# Fitting a nanobody to the strands and loops of a cupin

An acidic protein surface poses an awkward chemical problem: carboxylates and exposed backbone groups give up water reluctantly unless offered new polar partners, while nonpolar patches beside them favor being covered. This site, on a cupin type-2 domain-containing protein from Actinomycetota, mixed all these features. The structures and effects on binding described here were computed predictions, not measurements.

Target sequence: MTKQFFKKEELPITTFEWGDVVNRLEPKTSGCETFVVMDVTLDPGGMHNFHKHVDQDEIIIVLKGKVEQWVDKNKQILNAGDSAFVPKNTVHASFNIFDEPATLQVVLAPAKGETGYELVDVAEEEPWKSIR

Starting nanobody: QVQLQESGGGLVQAGGSLRLSCAASGSISDILSVTWYRQAPGKQREWVATMYSSGTIMYASSVEGRFTLSRDNAKNTVYLQMNSLKPEDTAVYYCNLKLKSGRYWGQGTQVTVSS

Structure prediction before any mutation:
């Protein structure tokens, strides 16, 4: 069955050491093969370290709070309402170095697999290991 | 049930040092992170530093180079060593423990830095 309406209370939440992920739209529940949507909440001091998505474009939209956002070797502080485009195969990272939780809504396209996305962790590779 | 006890606060002159402790007890499993926050009267709560289960530590820019997190896993205790204290560091310091089961707060410990 293709589910069309999602109540926030019903959305799956995965808790990580750095924050939480809410799966808003994923292939296994919607049947959507073209994109995936997640809300990523970063606690203060939280981070999603340097990684990339092979053959998936990403937009990151700040819904709440602030983040230090990296795309390739460039960084900016993004506030609520700001966004970043991450072209496919581009290394990126988000750091919450501020006092409040930050919520990022991310869309990746195309969707891959049942969870809708894949990532390659590069945080221990140069230059990413040393760039901050 | 998880219980947190902060200790080590007190009155100290500017330039001095204090070491805060956050001791955890009870049904503790799979600690994800330990975070220190502080709040001065009439101000919003401020993030100070976070230690993750991976060993990664992050500091707020206002304390980096002066404050150091460490832990004693045998005692389930995290320490915040605060050096070169300034009057601006005056606040109630709170420890927050993040587990997969939820987040837990201590009651706070007062740090007062006089000039």
């Amino acid at each position: 069955m293709t589910k069309q309406f999602f109540k926030k209370e019903e959305l799956p939440i995965t808790t990580f050491e750095w924050g939480d992920v809410v799966n808003r739209l994923e292939p296994k529940t919607s049947g959507c093969e073209t994109f995936v949507v997640m809300d990523v909440t970063l606690d203060p001091g939280g981070m999603h370290n340097f990684h990339k998505h092979v053959d998936q474009d990403e937009i990151i939209i700040v819904l709440k709070g602030k983040v230090e956002q990296w795309v390739d070797k460039n960084k900016q502080i993004l506030n609520a309402g700001d966004s970043a485009f991450v072209p496919k195969n581009t290394v990126h990272a988000s750091f919450n170095i501020f006092d409040e939780p930050a919520t990022l809504q991310v869309v990746l396209a195309p969707a891959k697999g049942e969870t809708g996305y894949e990532l390659v962790d590069v945080a221990e590779e140069e230059p990413w290991k040393s760039i901050r | 049930q998880v219980q947190l006890q902060e200790s080590g606060g007190g009155l100290v002159q500017a330039g001095g040092s204090l070491r805060l402790s956050c001791a955890a007890s009870g049904s503790i499993s799979d600690i994800l992170s330990v975070t220190w926050y502080r709040q001065a009267p009439g101000k919003q709560r401020e993030w100070v530093a976070t230690m993750y289960s991976s060993g990664t530590i992050m500091y707020a820019s206002s304390v980096e180079g002066r404050f150091t997190l460490s832990r004693d896993n045998a005692k389930n205790t995290v320490y915040l060593q605060m050096n070169s204290l300034k009057p601006e560091d005056t606040a109630v310091y709170y420890c927050n423990l993040k587990l997969k089961s939820g987040r837990y707060w201590g009651q706070g410990t007062q740090v007062t830095v006089s000039s």

Residues are numbered sequentially along each chain, without an antibody numbering scheme. Each round changed the template, meaning the best design so far.

At the start, the binder's CDR1 and CDR2 loops met the target's Glu17, with CDR2 also reaching Trp18 and the stretch from Pro44 to Met47. Framework residues Tyr37 and Trp47 rested against the target's Pro44, and CDR3 offered positive charges to its Asp20 and Asp43.

## Round 1: L32Y and Y52M

Basically, L32Y with Y52M pushed predicted binding sharply upward. In CDR1, Leu32 had touched only the target's Glu17, whereas the broader Tyr32 also covered Thr15 and Phe16. In CDR2, Met52 kept the old tyrosine's contacts with the target's Glu17 and Trp18 but gave up hydrogen bonds to the backbone of Gly45 and Gly46. The binder's Arg103 also lost its salt bridge to Asp20.

Wider coverage and a more flexible side chain may have outweighed those losses, though neither change could be credited alone. Both entered the template.

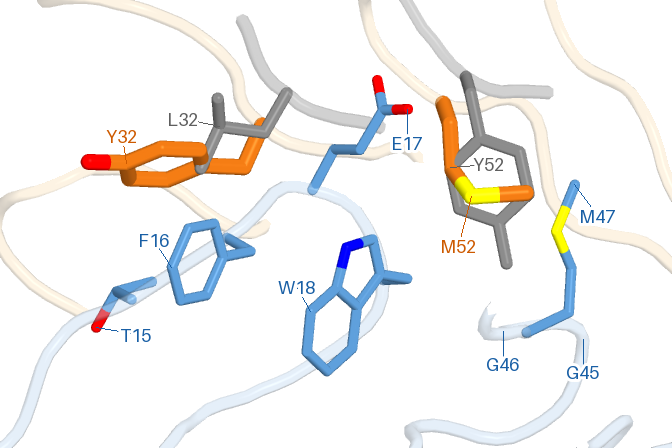
L32Y and Y52M near the target's Thr15 to Trp18 and Gly45 to Met47, with old side chains gray, new ones orange and target residues blue. Each close-up shows one of several predicted models, with close polar atoms joined by dashes; the text counts only contacts that most of the models share.

## Round 2: S54A and K98Y

Status of S54A with K98Y: predicted affinity fell far below the template's. In CDR2, Ser54 had hydrogen-bonded to the target's Glu17 through side chain and backbone. In CDR3, Lys98 had bonded to the target's backbone at Phe16 and Gly19 and formed salt bridges with Asp20 and Asp43. The variant lacked both the serine hydroxyl and the positive charge, and could not be placed reliably. Either loss might have been responsible, and both changes were dropped.

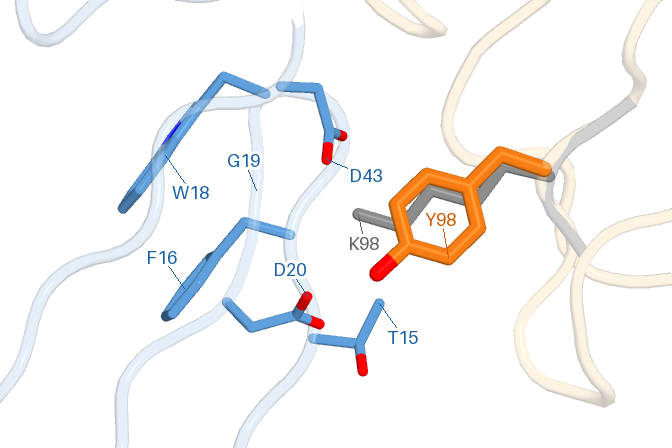
K98Y laid onto the earlier pose, near the target's Phe16, Gly19, Asp20 and Asp43.

## Round 3: S54Y

My guess from the prediction was that S54Y greatly weakened binding. No dependable binding arrangement emerged. Tyrosine carries its hydroxyl much farther from the backbone than serine does, so it probably could not reproduce the close grip on the target's Glu17. Ser54 stayed.

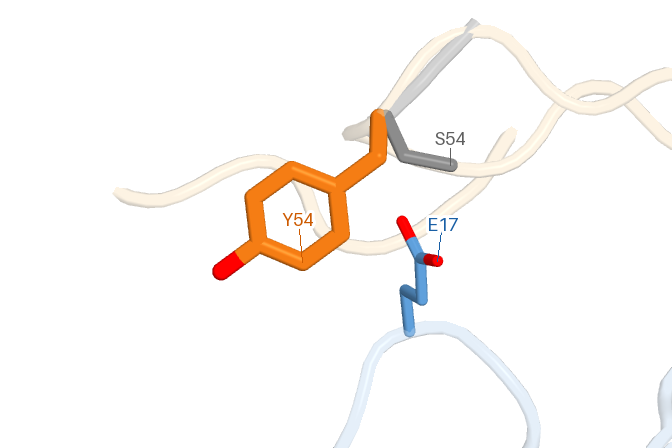
S54Y laid onto the earlier pose, beside the target's Glu17.

## Round 4: S54F

The S54F variant, set against the template, was a far weaker predicted binder. Its placement was also uncertain. Phenylalanine brought bulk and no side-chain hydrogen-bond donor, presumably a poor offer to the carboxylate of the target's Glu17. It was discarded.

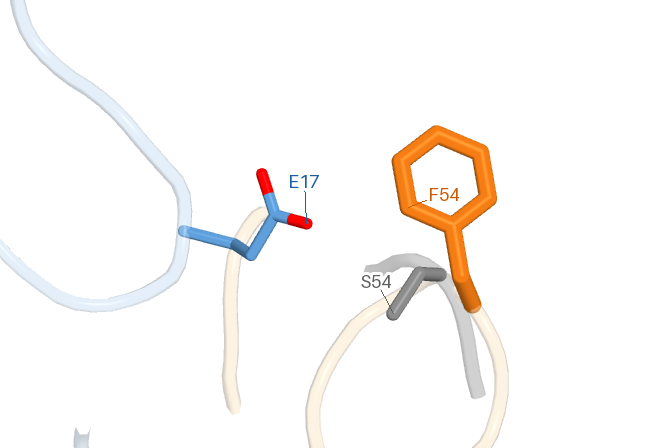
S54F beside the target's Glu17.

## Round 5: S54T and K98Q

The S54T and K98Q variant probably bound much worse, according to the prediction. The nanobody sat differently: Thr54 made no consistent target contact, and Gln98 lay against the target's Met47, having lost lysine's backbone bonds and salt bridges. Threonine adds a branch and glutamine removes a charge, and either could have unsettled the original arrangement. Neither was kept.

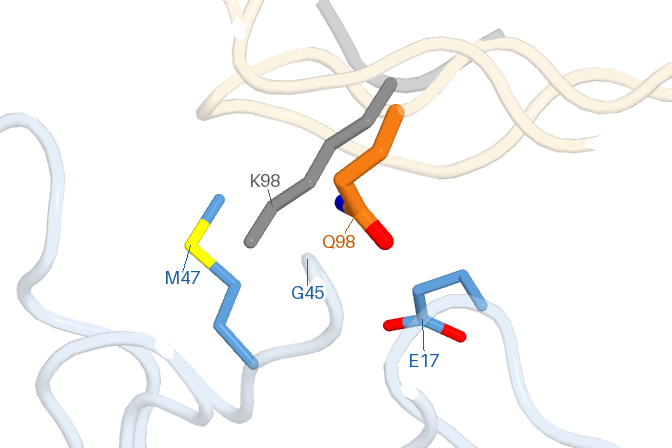
K98Q with the old binder laid onto the new pose, near the target's Glu17, Gly45 and Met47.

## Round 6: T50S

With T50S, the binder was expected to bind far more weakly than the template. Thr50, in CDR2, had hydrogen-bonded to the backbone of the target's Pro44. Serine retained a hydroxyl, yet gave no trustworthy complex. Threonine's methyl group may have filled space or helped aim that hydroxyl, and Thr50 remained.

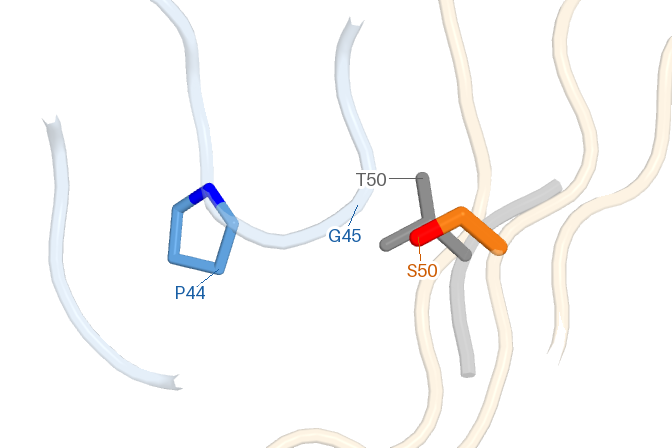
T50S near the target's Pro44 and Gly45.

## Round 7: S54N

Basically, S54N drove predicted binding steeply downward. Asparagine can donate hydrogen bonds, but no convincing arrangement replaced serine's hold on the target's Glu17. Together with the other substitutions here, this suggested that the position needed serine's particular size and geometry as well as its polarity. The template stood.

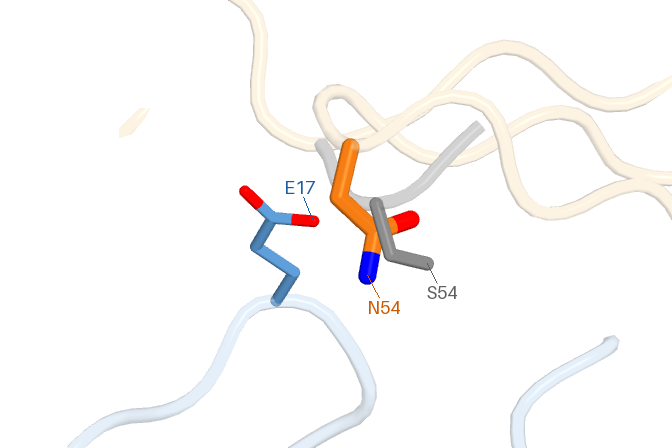
S54N beside the target's Glu17.

## Round 8: M58S

Status of M58S: computed affinity was greatly diminished relative to the template. Met58, in CDR2, had lain against the target's Gly45, and with serine the docking became uncertain. Glycine leaves its backbone exposed for a long, flexible side chain to cover, and serine was probably too short and polar for that job. Met58 was retained.

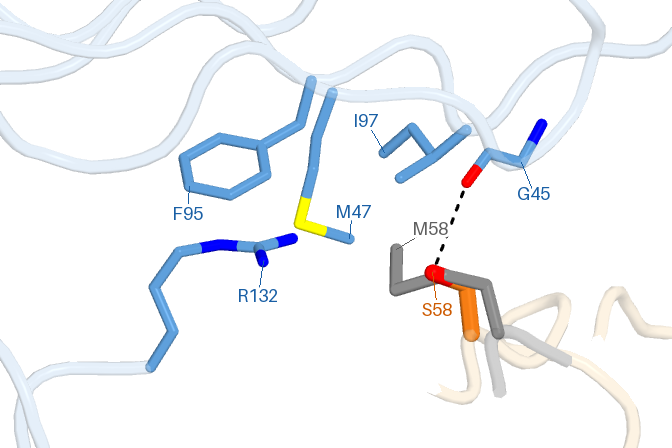
M58S near the target's Gly45, Met47, Phe95, Ile97 and Arg132.

## Round 9: Y32F and S33A

My reading of the prediction was that Y32F with S33A weakened binding. In CDR1, Phe32 still met the target's Thr15 and Glu17 but lost Phe16. Ala33, like the serine before it, only grazed Glu17. The reduced coverage hinted that tyrosine's hydroxyl helped seat the ring, although the loss at position 33 could also have mattered. Both changes were set aside.

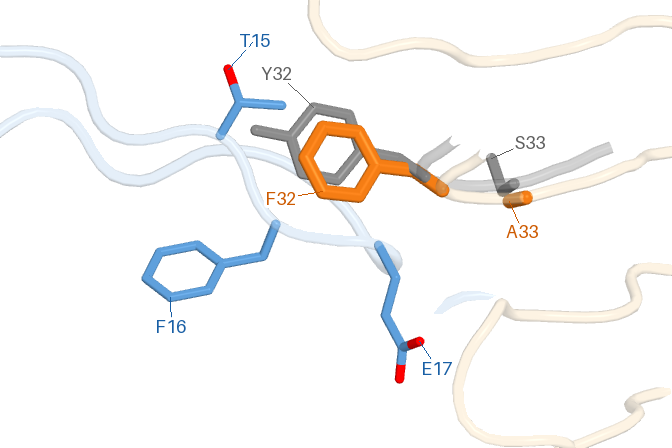
Y32F and S33A beside the target's Thr15, Phe16 and Glu17.

## Round 10: S33N and S53F

The S33N and S53F variant, set against the template, was a roughly equivalent predicted binder. Asn33 reached farther than serine, hydrogen-bonding to the target's Asp43 and the backbone of Glu17. In CDR2, Phe53 kept its own backbone's bond to Glu17 but lost the one made by serine's side chain. The binder's Lys98 also let go of the Phe16 backbone. Gains and losses may have cancelled, and the template was unchanged.

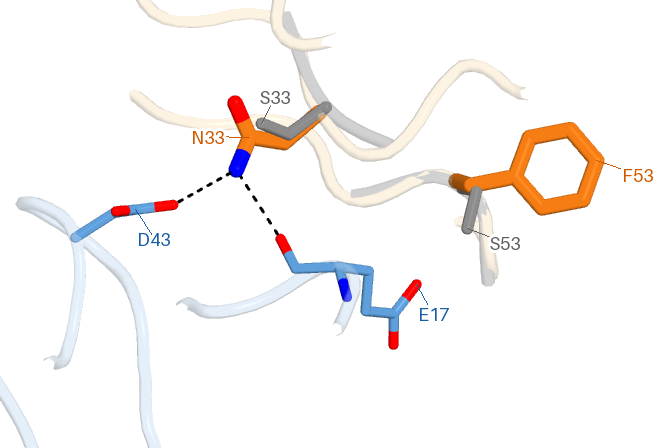
S33N and S53F near the target's Glu17 and Asp43.

## Round 11: R103N

The R103N variant probably bound far worse, going by the model. Arg103, in CDR3, had formed a salt bridge with the target's Asp43, and the replacement yielded no reliable complex. Short, neutral asparagine likely lacked both the reach and the charge for this acidic patch. Arg103 stayed.

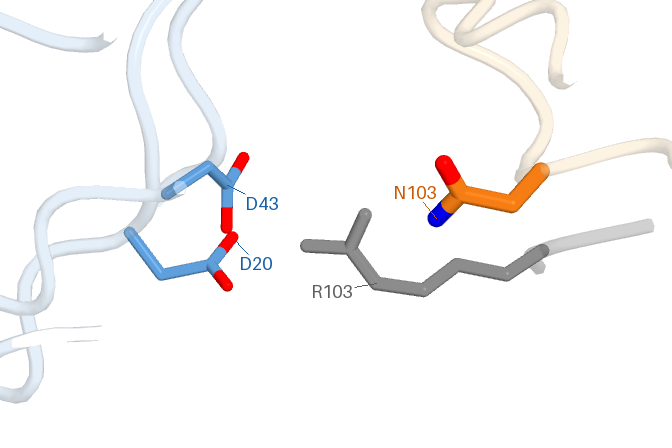
R103N near the target's Asp20 and Asp43.

## Round 12: T50I

Evaluation of T50I predicted much weaker binding than the template's. Isoleucine preserved threonine's branching but could not hydrogen-bond to the backbone of the target's Pro44, and the nanobody's position was left in doubt. Branching alone seemed no more sufficient than the hydroxyl alone had been, and the change was dropped.

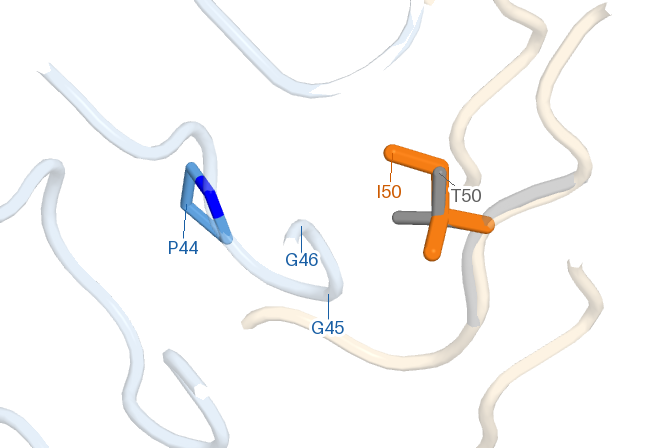
T50I laid onto the earlier pose, near the target's Pro44, Gly45 and Gly46.

## Round 13: T50H

Basically, T50H sent expected binding far downward. Again the complex could not be modelled with assurance. Histidine can donate a hydrogen bond, but its ring was plausibly too large for the place threonine occupied beside the target's Pro44. Thr50 was kept.

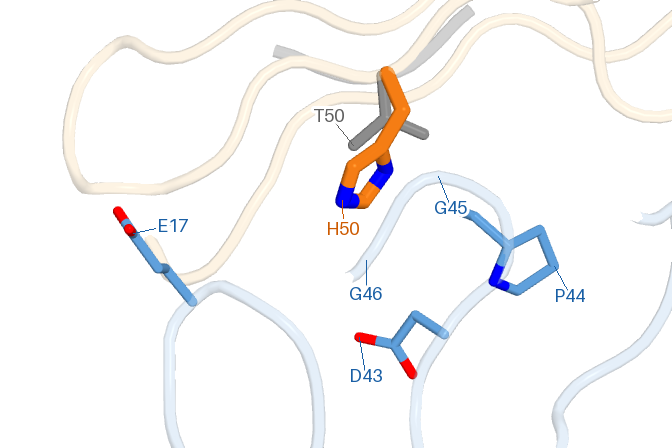
T50H laid onto the earlier pose, near the target's Glu17 and Asp43 to Gly46.

## Round 14: S53I

Status of S53I: predicted affinity dropped far below the template's. Ile53 kept the backbone bond to the target's Glu17 but traded serine's side-chain hydrogen bond for simple contact, while the binder's Met58 gained contact with the target's Met47. The lost bond did not fully explain the drop, since Phe53 had been tolerated alongside Asn33. Perhaps Asn33 had compensated, or isoleucine's branching strained the loop. Ser53 remained.

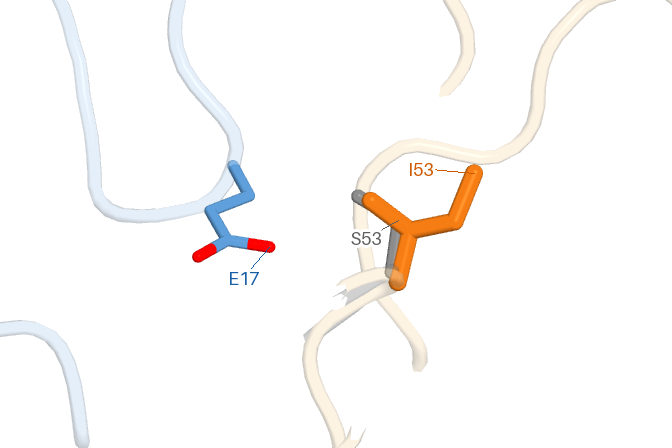
S53I beside the target's Glu17.

## Round 15: T56I

My guess from the modelling was that T56I strengthened binding. Both the old and new CDR2 residues rested against the target's Met47, but isoleucine replaced a hydroxyl with hydrocarbon, likely a better match for methionine. The binder's framework Trp47 also gained contact with the target's Phe98. Ile56 joined the template.

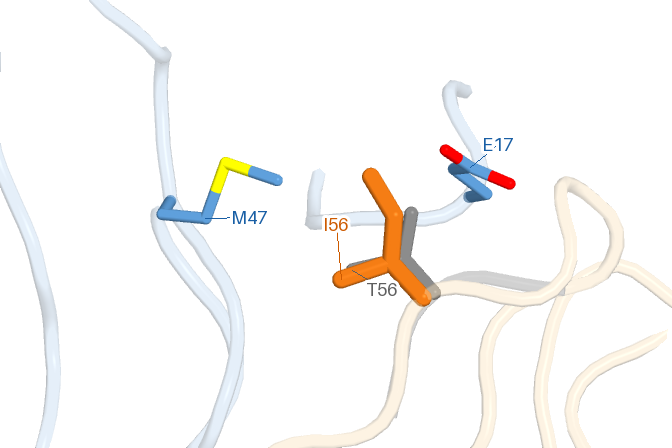
T56I near the target's Met47 and Glu17.

## Round 16: T35H and S53D

The T35H and S53D variant, set against the template, was a much weaker predicted binder. Thr35, in CDR1, had merely brushed the target's Pro44, while Ser53 had hydrogen-bonded to Glu17. The variant found no credible placement. Aspartate may have repelled Glu17, or histidine crowded Pro44, and the pairing left this unresolved. Neither was adopted.

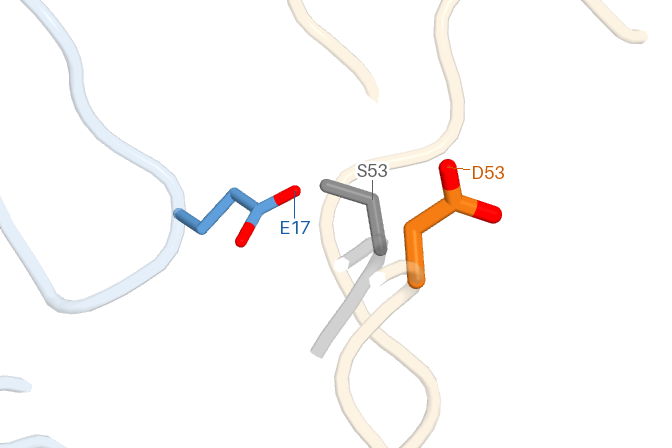
S53D beside the target's Glu17.

## The final design: L32Y, Y52M and T56I

The best design came from round 15. It was predicted to bind far better than the starting nanobody, with a confidently modelled interface.

Final sequence: QVQLQESGGGLVQAGGSLRLSCAASGSISDIYSVTWYRQAPGKQREWVATMMSSGIIMYASSVEGRFTLSRDNAKNTVYLQMNSLKPEDTAVYYCNLKLKSGRYWGQGTQVTVSS

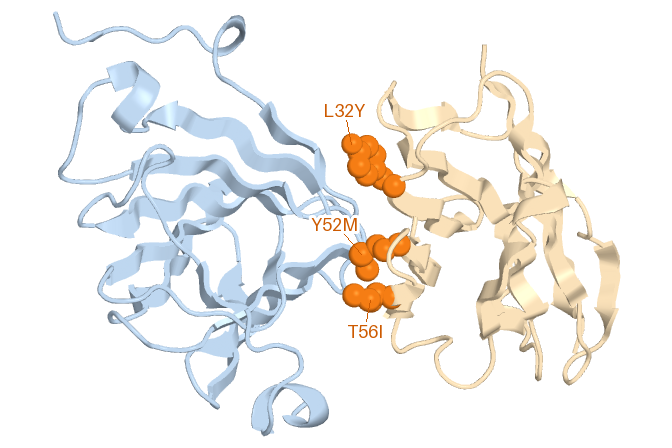
The final complex, with the target pale blue, the binder pale orange and the L32Y, Y52M and T56I side chains as orange spheres.

## What this target wants

The predictions favored small hydrogen-bond donors around the target's Glu17, supplied by the binder's Ser53 and Ser54, and threonine at binder position 50 against the Pro44 backbone. They also favored positive charge facing the target's Asp20 and Asp43, from Arg103 and probably Lys98, which was never changed alone.

Around these polar anchors, they favored broader or nonpolar side chains: the binder's Tyr32 over Thr15 to Glu17 and Met52 against Trp18, introduced as a pair, plus Ile56 against Met47 and Met58 over Gly45. Framework Tyr37 and Trp47 covered the target's Pro44 region but went untested.

The changes to avoid, on these predictions, were replacing the binder's Thr50 or Ser54, even with similar residues, shortening Met58 to serine, neutralizing CDR3's positive charges, and putting isoleucine or perhaps an acid at position 53.